Target, a Bacteroidota lipoprotein or one domain of it: MNNINKTIMFFLSFVLFSCNENLSLNEKDVIKYDYLKPFLISNKTDFEGKHNIDTEDFEFSYEVVNTKRVLNEIDEKAKRESWHKRNLNTNTISYSKEIEIFKSELSLVVVNIKILENDNRIYFEIK

Starting design, an 84-residue minibinder: SSAEEIADGKYAILEEIHLFRKALRRRKRRARRRGDSEREEIITRIMEALDDFADRFRERWESADREERERIFEETERIIEQLQ

Modelled complex:
Amino acid sequence: MNNINKTIMFFLSFVLFSCNENLSLNEKDVIKYDYLKPFLISNKTDFEGKHNIDTEDFEFSYEVVNTKRVLNEIDEKAKRESWHKRNLNTNTISYSKEIEIFKSELSLVVVNIKILENDNRIYFEIK
Amino acid sequence: SSAEEIADGKYAILEEIHLFRKALRRRKRRARRRGDSEREEIITRIMEALDDFADRFRERWESADREERERIFEETERIIEQLQ
């Protein structure tokens, strides 16, 4: 029996339980989700993303030149794709859509956009 | 305005149900990892009941007029609060 393989599997298990379960994601990992297209605009830089495997929470952010213009572009695209907009507070806009993911079964996707004063980075939380 | 406020209510309810379901799914995975099959089964039944509850909410909402939707919203919020 290969003790090295058992040790590696034990260590990986320990790391998953002992460390934060967040995985770093790049844009190519996110663009696969067609329903997120309205939130992934063309003129962006420094994309950062993470996915918590345990909670299934998904976050990403990116930099833009003009935050107000990009937020308007996102709003126009989201409305075109029938997302329901809610202004949760002065710093958070929420978009919701029921998406058929599996054979006649609807799943709710919620995208929260966080707006920070004097920041050129837009933050997204996918719940 | 009034139509927008009513739609806000629908999606607020659906989001609460969605988040509760996610929390249950996480607890189910932890129970499975611990080998606690009794807890896993209980959570599964709760998730099935929650799915049925959401389906009935959607059906009632779709068939309701404005006044009835307000009553459905208030009733459903009370139920969700009691479940948590």
């Amino acid at each position: 029996m290969n003790n090295i393989n058992k040790t590696i599997m034990f260590f990986l298990s320990f790391v998953l339980f002992s460390c934060n379960e967040n995985l770093s994601l790049n844009e190519k990992d996110v663009i696969k989700y067609d329903y997120l297209k309205p939130f992934l605009i063309s003129n962006k830089t420094d994309f950062e993303g993470k996915h918590n495997i345990d909670t299934e929470d998904f976050e990403f952010s990116y930099e833009v030149v003009n935050t107000k213009r990009v937020l308007n572009e996102i709003d126009e695209k989201a409305k075109r794709e029938s997302w329901h907009k809610r202004n949760l507070n002065t710093n958070t806009i929420s978009y919701s859509k029921e998406i058929e993911i599996f054979k006649s079964e609807l799943s709710l996707v919620v995208v929260n956009i966080k707006i920070l004063e004097n920041d050129n980075r837009i933050y997204f939380e996918i719940k | 305005s009034s139509a927008e406020e009513i739609a806000d209510g629908k999606y607020a309810i659906l989001e609460e149900i969605h988040l509760f379901r996610k929390a249950l799914r996480r607890r189910k995975r932890r129970a499975r990892r611990r080998g606690d099959s009794e807890r896993e089964e209980i959570i599964t039944r709760i998730m099935e009941a929650l799915d049925d509850f959401a389906d009935r909410f959607r059906e009632r909402w779709e068939s309701a007029d404005r006044e009835e939707r307000e009553r459905i919203f208030e009733e459903t919020e009370r139920i969700i609060e009691q479940l948590q």

The target site comprised strand residues Glu56, Asp57, His84, Lys85, Arg86, Ser96, Glu98, Leu106, Leu108, Val110 and Lys127, together with loop residues Ile53, Asp54 and Thr55. The binder lay across it mainly through helix 1, whose early turns faced His84 and Arg86 and whose later turns faced the acidic stretch from Asp54 to Asp57.

All structures and binding effects described here were computed, and none were measured. Each trial made substitutions in the binder and was compared with the baseline, the best design up to that point.

## Trial 1

R26N and R29H together produced a large predicted loss. In the baseline, these helix 1 arginines formed salt bridges with the target, Arg26 to Asp54 and Arg29 to Glu56, and Arg29 also hydrogen-bonded to the Asp54 backbone. The variant could not be placed reliably on the target. Asparagine and histidine are shorter and largely uncharged, so they probably complemented the acidic patch poorly, although their separate effects were unresolved.

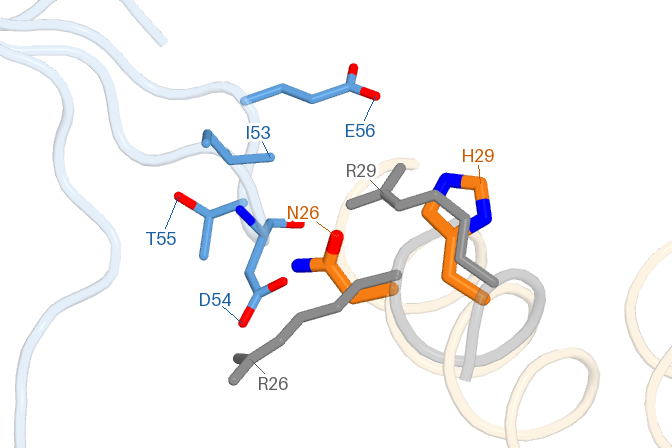
R26N and R29H beside target Ile53, Asp54, Thr55 and Glu56, with old side chains in gray, new ones in orange and target residues in blue. Dashes in these pictures mark polar contacts in a single prediction; the description keeps to bonds found in a majority of the models.

## Trial 2

The variant carrying Y11T and E15L was expected to be a much weaker binder. On helix 1, Tyr11 had rested against target His84, Ser96 and Leu108, while Glu15 paired with Arg86 and touched Val110. No dependable binding mode emerged. Threonine covers far less surface than an aromatic ring, and leucine cannot form a salt bridge, so either change could have been responsible.

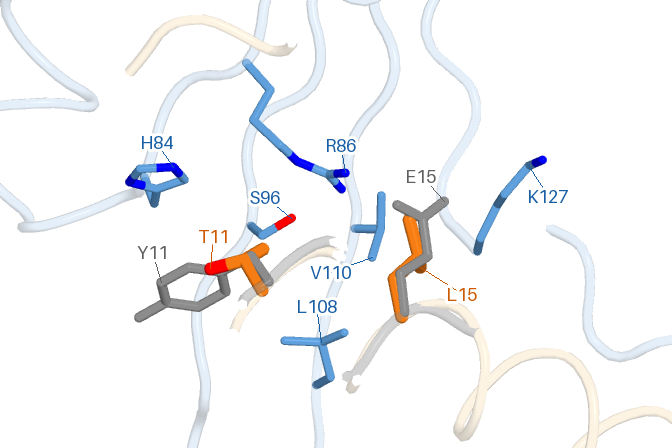
Y11T and E15L superimposed on the baseline pose, with target His84, Arg86, Ser96, Leu108, Val110 and Lys127.

## Trial 3

Combining D8N with R29G was predicted to be damaging. Binder Asp8 had hydrogen-bonded to target His84 and lain against Arg86, while Arg29 engaged Asp54 and Glu56 farther along helix 1. The variant's placement was uncertain. Asparagine preserves the size of aspartate without its charge, and glycine both removes a side chain and tends to destabilize helices. Either could have contributed.

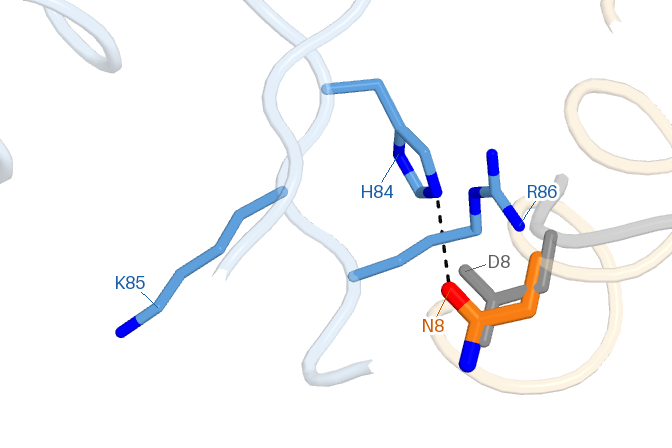
D8N beside target His84, Lys85 and Arg86.

## Trial 4

A large predicted loss followed R25M and R58L. Both arginines had formed salt bridges with the target, Arg25 from helix 1 to Glu56 and Arg58 from helix 2 to Glu98. The variant had no well-defined pose. Its two nonpolar replacements could offer those carboxylates neither a countercharge nor a side-chain hydrogen bond, a likely reason for the result.

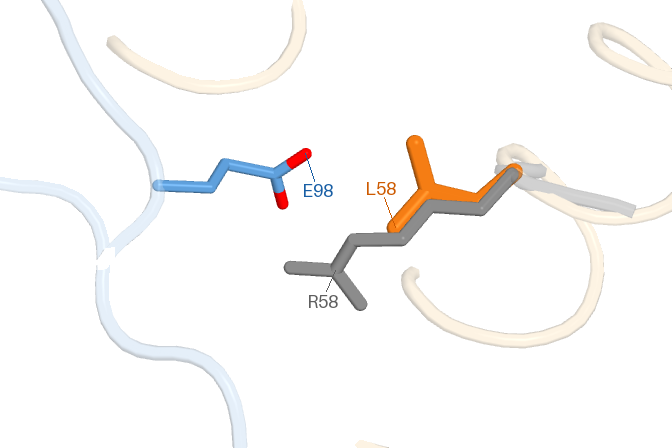
R58L superimposed on the baseline pose, with target Glu98.

## Trial 5

A12L was expected to give a weaker binder. Ala12, on helix 1, only grazed target Arg86, and the larger leucine did no more. Elsewhere, the salt bridge between binder Arg26 and target Asp54 disappeared. Leucine thus added bulk without useful packing, though the local contacts did not explain the distant change.

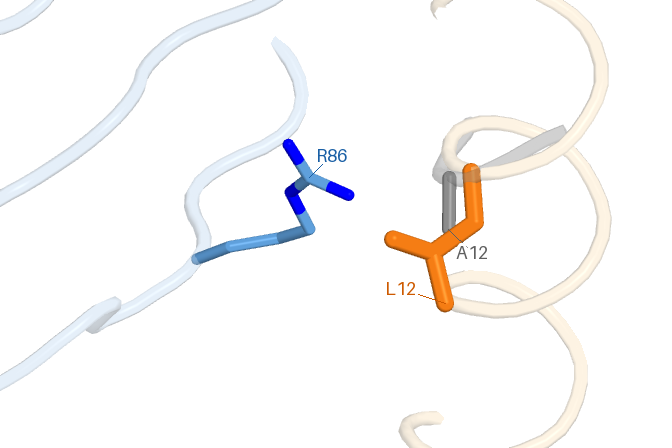
A12L beside target Arg86.

## Trial 6

H18V was predicted to be severely damaging. From the middle of helix 1, His18 had packed against target Leu108 and Lys127 and hydrogen-bonded to the Lys127 backbone. The valine variant could not be positioned with confidence. Valine is shorter and has no polar side-chain atoms, which suggested that the reach of the imidazole, its hydrogen bond or both were important.

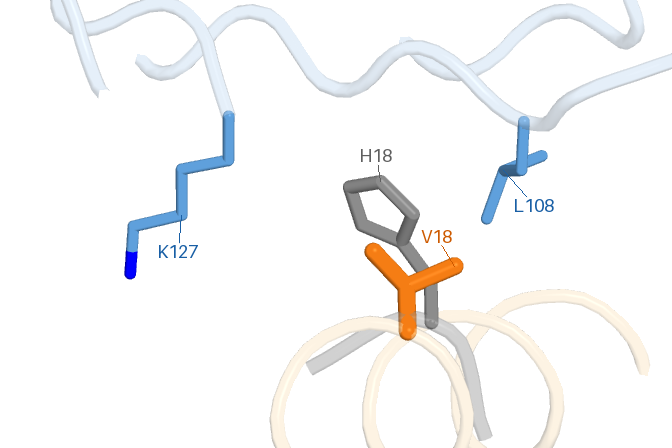
H18V beside target Leu108 and Lys127.

## Trial 7

With D8K alone, the design was expected to be a far weaker binder. The substitution replaced the aspartate that contacted target His84 and Arg86, and no reliable complex was obtained. A long, positive side chain near target Lys85 and Arg86 plausibly turned an electrostatic attraction into repulsion.

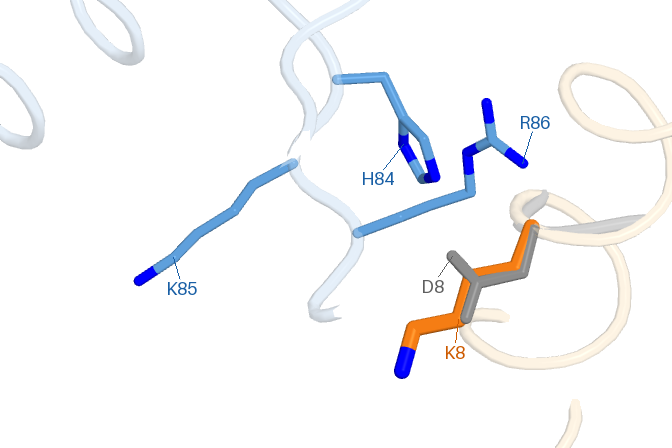
D8K superimposed on the baseline pose, with target His84, Lys85 and Arg86.

## Trial 8

R25Q resulted in a predicted loss. Binder Arg25 had paired with target Glu56, and the glutamine variant's binding mode was left in doubt. Glutamine can donate hydrogen bonds but is neutral and shorter than arginine, so polarity alone appeared insufficient here. This single substitution supported a role for Arg25 that the paired change in trial 4 could not establish.

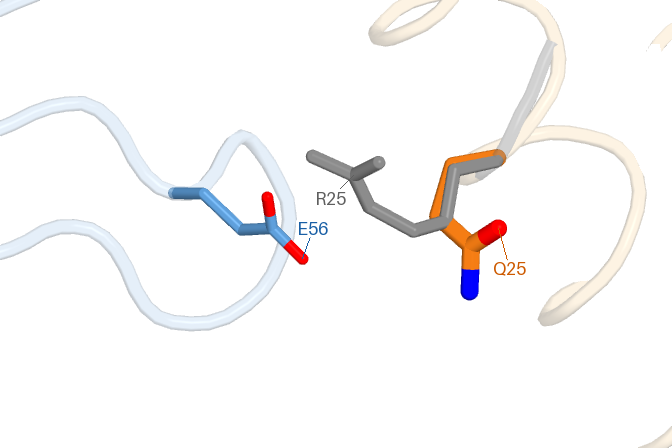
R25Q superimposed on the baseline pose, with target Glu56.

## Trial 9

A12I with R45E was predicted to be advantageous, and the variant became the baseline. Ile12 packed against target Arg86, which alanine had only brushed, and binder Lys10 gained a salt bridge to target Glu98. Position 45, on helix 2, made no persistent target contact as either arginine or glutamate.

Branching close to the backbone may have let isoleucine fill a space that leucine had missed. However, R45E also changed the binder's net charge, and the gain could not be assigned to either substitution alone.

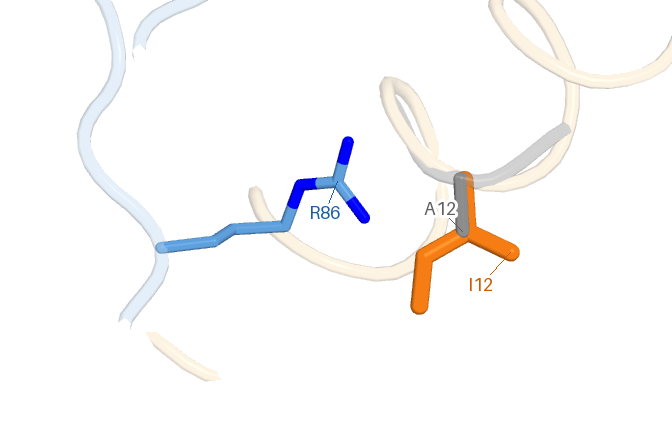
A12I beside target Arg86.

## Trial 10

Introducing I12V and R26E into the new baseline gave a predicted loss. Valine, one carbon smaller than isoleucine, kept only marginal contact with target Arg86. Binder Glu26 lay against target Asp54 and Thr55 but lacked the salt bridge that Arg26 had made to Asp54. Reduced packing and the meeting of two negative charges were both plausible causes.

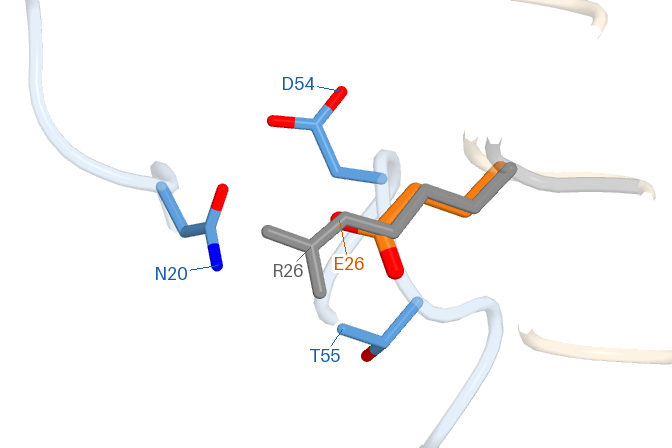
R26E beside target Asn20, Asp54 and Thr55.

## Trial 11

The D8S variant was expected to be a weaker binder. Like aspartate, serine hydrogen-bonded to target His84 and packed against Arg86, so the contacts alone did not account for the difference. Attraction between Asp8 and the nearby basic residues offered one explanation, consistent with the losses in the lysine and asparagine variants, although the latter also carried R29G.

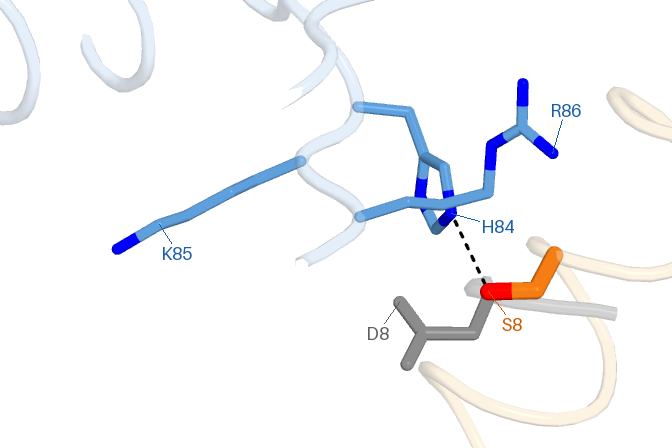
D8S beside target His84, Lys85 and Arg86.

## Trial 12

R30H yielded a predicted gain and was carried forward. Arg30, late in helix 1, had formed a salt bridge with target Asp54 in the starting design but had no stable target contact in the current baseline. His30 hydrogen-bonded to Asp54, and neighboring binder Arg29 gained a salt bridge to the same residue. With several arginines already nearby, a compact hydrogen-bonding group may have fitted better than another long, positive chain.

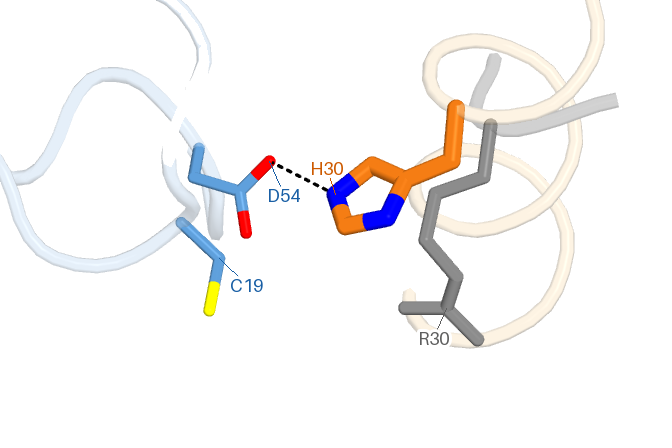
R30H beside target Cys19 and Asp54.

## Trial 13

On its own, R58Q was predicted to be highly damaging. Arg58 had reached from helix 2 to form a salt bridge with target Glu98, and the variant lacked a trustworthy pose. Together with the leucine variant in trial 4, this suggested that the position needed the charge or length of arginine, even with binder Lys10 available as a second partner for Glu98.

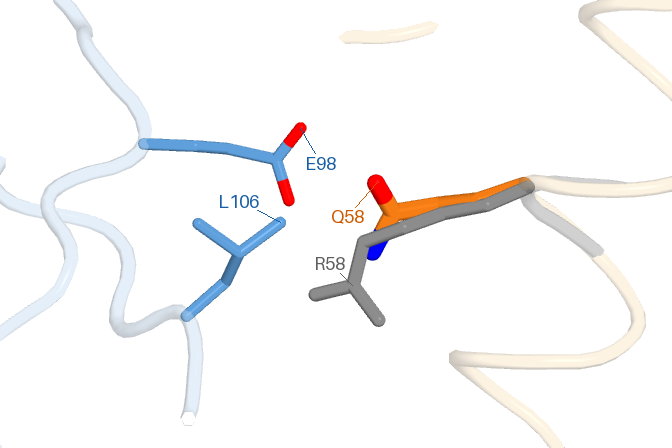
R58Q superimposed on the baseline pose, with target Glu98 and Leu106.

## Trial 14

The pair K22Q and R33Q led to a large predicted loss. On helix 1 of the baseline, Lys22 formed a salt bridge with target Asp57 and packed against Glu56 and Lys127, while Arg33 paired with Asp54. The variant's position on the target was unresolved. Removing two positive charges opposite the acidic stretch was the likely cause, but their individual shares were unknown.

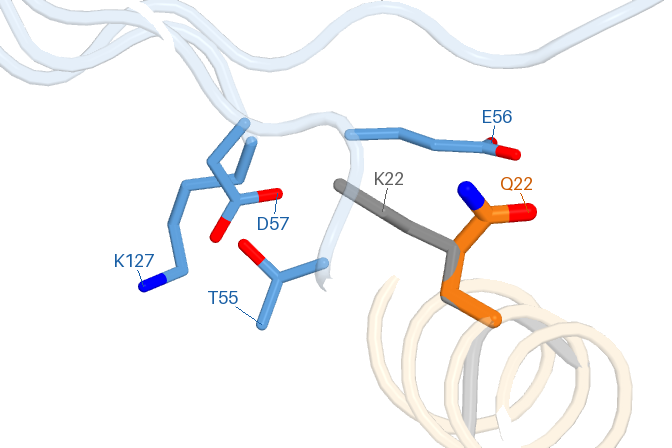
K22Q superimposed on the baseline pose, with target Thr55, Glu56, Asp57 and Lys127.

## Trial 15

Y11F combined with R33F was expected to make a weaker binder. Phe11 preserved the packing of tyrosine against target His84, Ser96 and Leu108. Phe33 made no lasting target contact in place of the Arg33 salt bridge to Asp54, and binder Arg29 stopped packing against Asp54. These changes pointed toward position 33, although a contribution from the missing tyrosine hydroxyl could not be excluded.

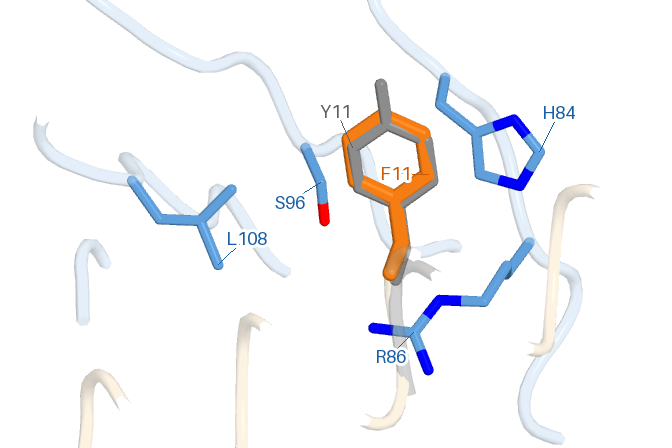
Y11F beside target His84, Arg86, Ser96 and Leu108.

## Trial 16

E4Q together with I79V brought a predicted gain, and both were retained. Near the start of helix 1, Glu4 had made no consistent target contact, whereas Gln4 hydrogen-bonded to the backbone of target Lys85. Unlike a carboxylate, the glutamine amide can donate as well as accept hydrogen bonds, which may have enabled this contact. Position 79, on helix 3, had no stable target contact before or after, but an indirect effect of valine remained possible.

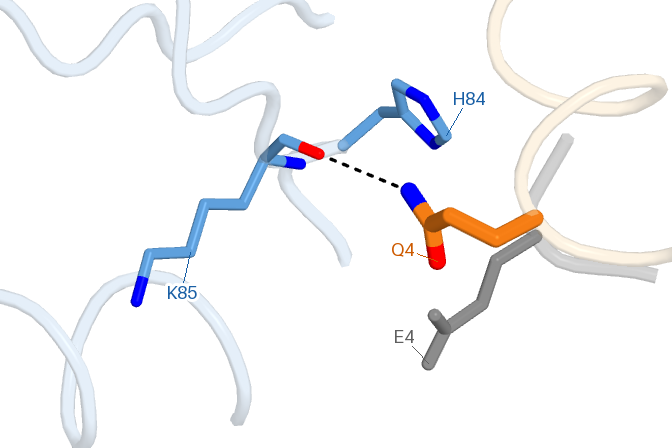
E4Q beside target His84 and Lys85.

## Final design

The best design overall came from trial 16: SSAQEIADGKYIILEEIHLFRKALRRRKRHARRRGDSEREEIITEIMEALDDFADRFRERWESADREERERIFEETERVIEQLQ

It carried E4Q, A12I, R30H, R45E and I79V. Its interface was modelled with confidence, and it was expected to be a much stronger binder than the starting design.

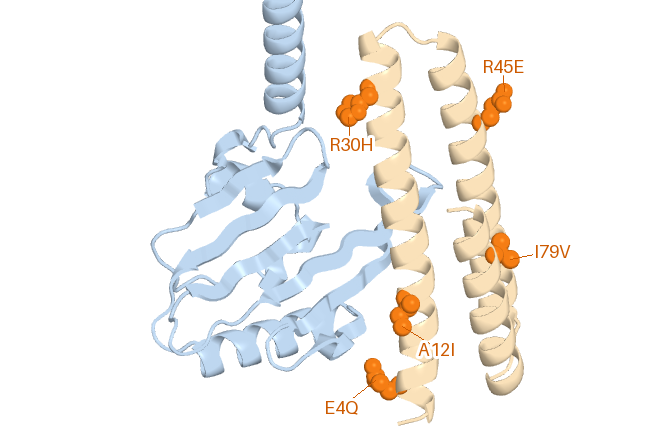
The whole final complex, with the target in pale blue, the binder in pale orange and side chains that differ from the start as orange spheres.

## What the predictions favored

The predictions favored a helix matched to the target's changing charge. Near target His84, Lys85 and Arg86, the preferred binder had acidic Asp8 and Glu15, an amide at position 4 and isoleucine at position 12. In the center, aromatic Tyr11 and hydrogen-bonding His18 packed around target Leu108, with Leu14 and Leu19 adding nonpolar contact. Opposite target Asp54, Glu56 and Asp57, the preference was for long, positive side chains at positions 22, 25, 26 and 29, with histidine at 30. Arg33 was also kept, though it made no steady contact in the final model. Binder Arg58 and Lys10 paired with target Glu98.

Evidence from single substitutions was clearest for Asp8, His18, Arg25, His30 and Arg58, while the other preferences rested on paired changes or modelled contacts. The predictions argued against neutralizing or reversing charges that formed salt bridges, replacing the central rings with small side chains, and adding bulk that gained no packing.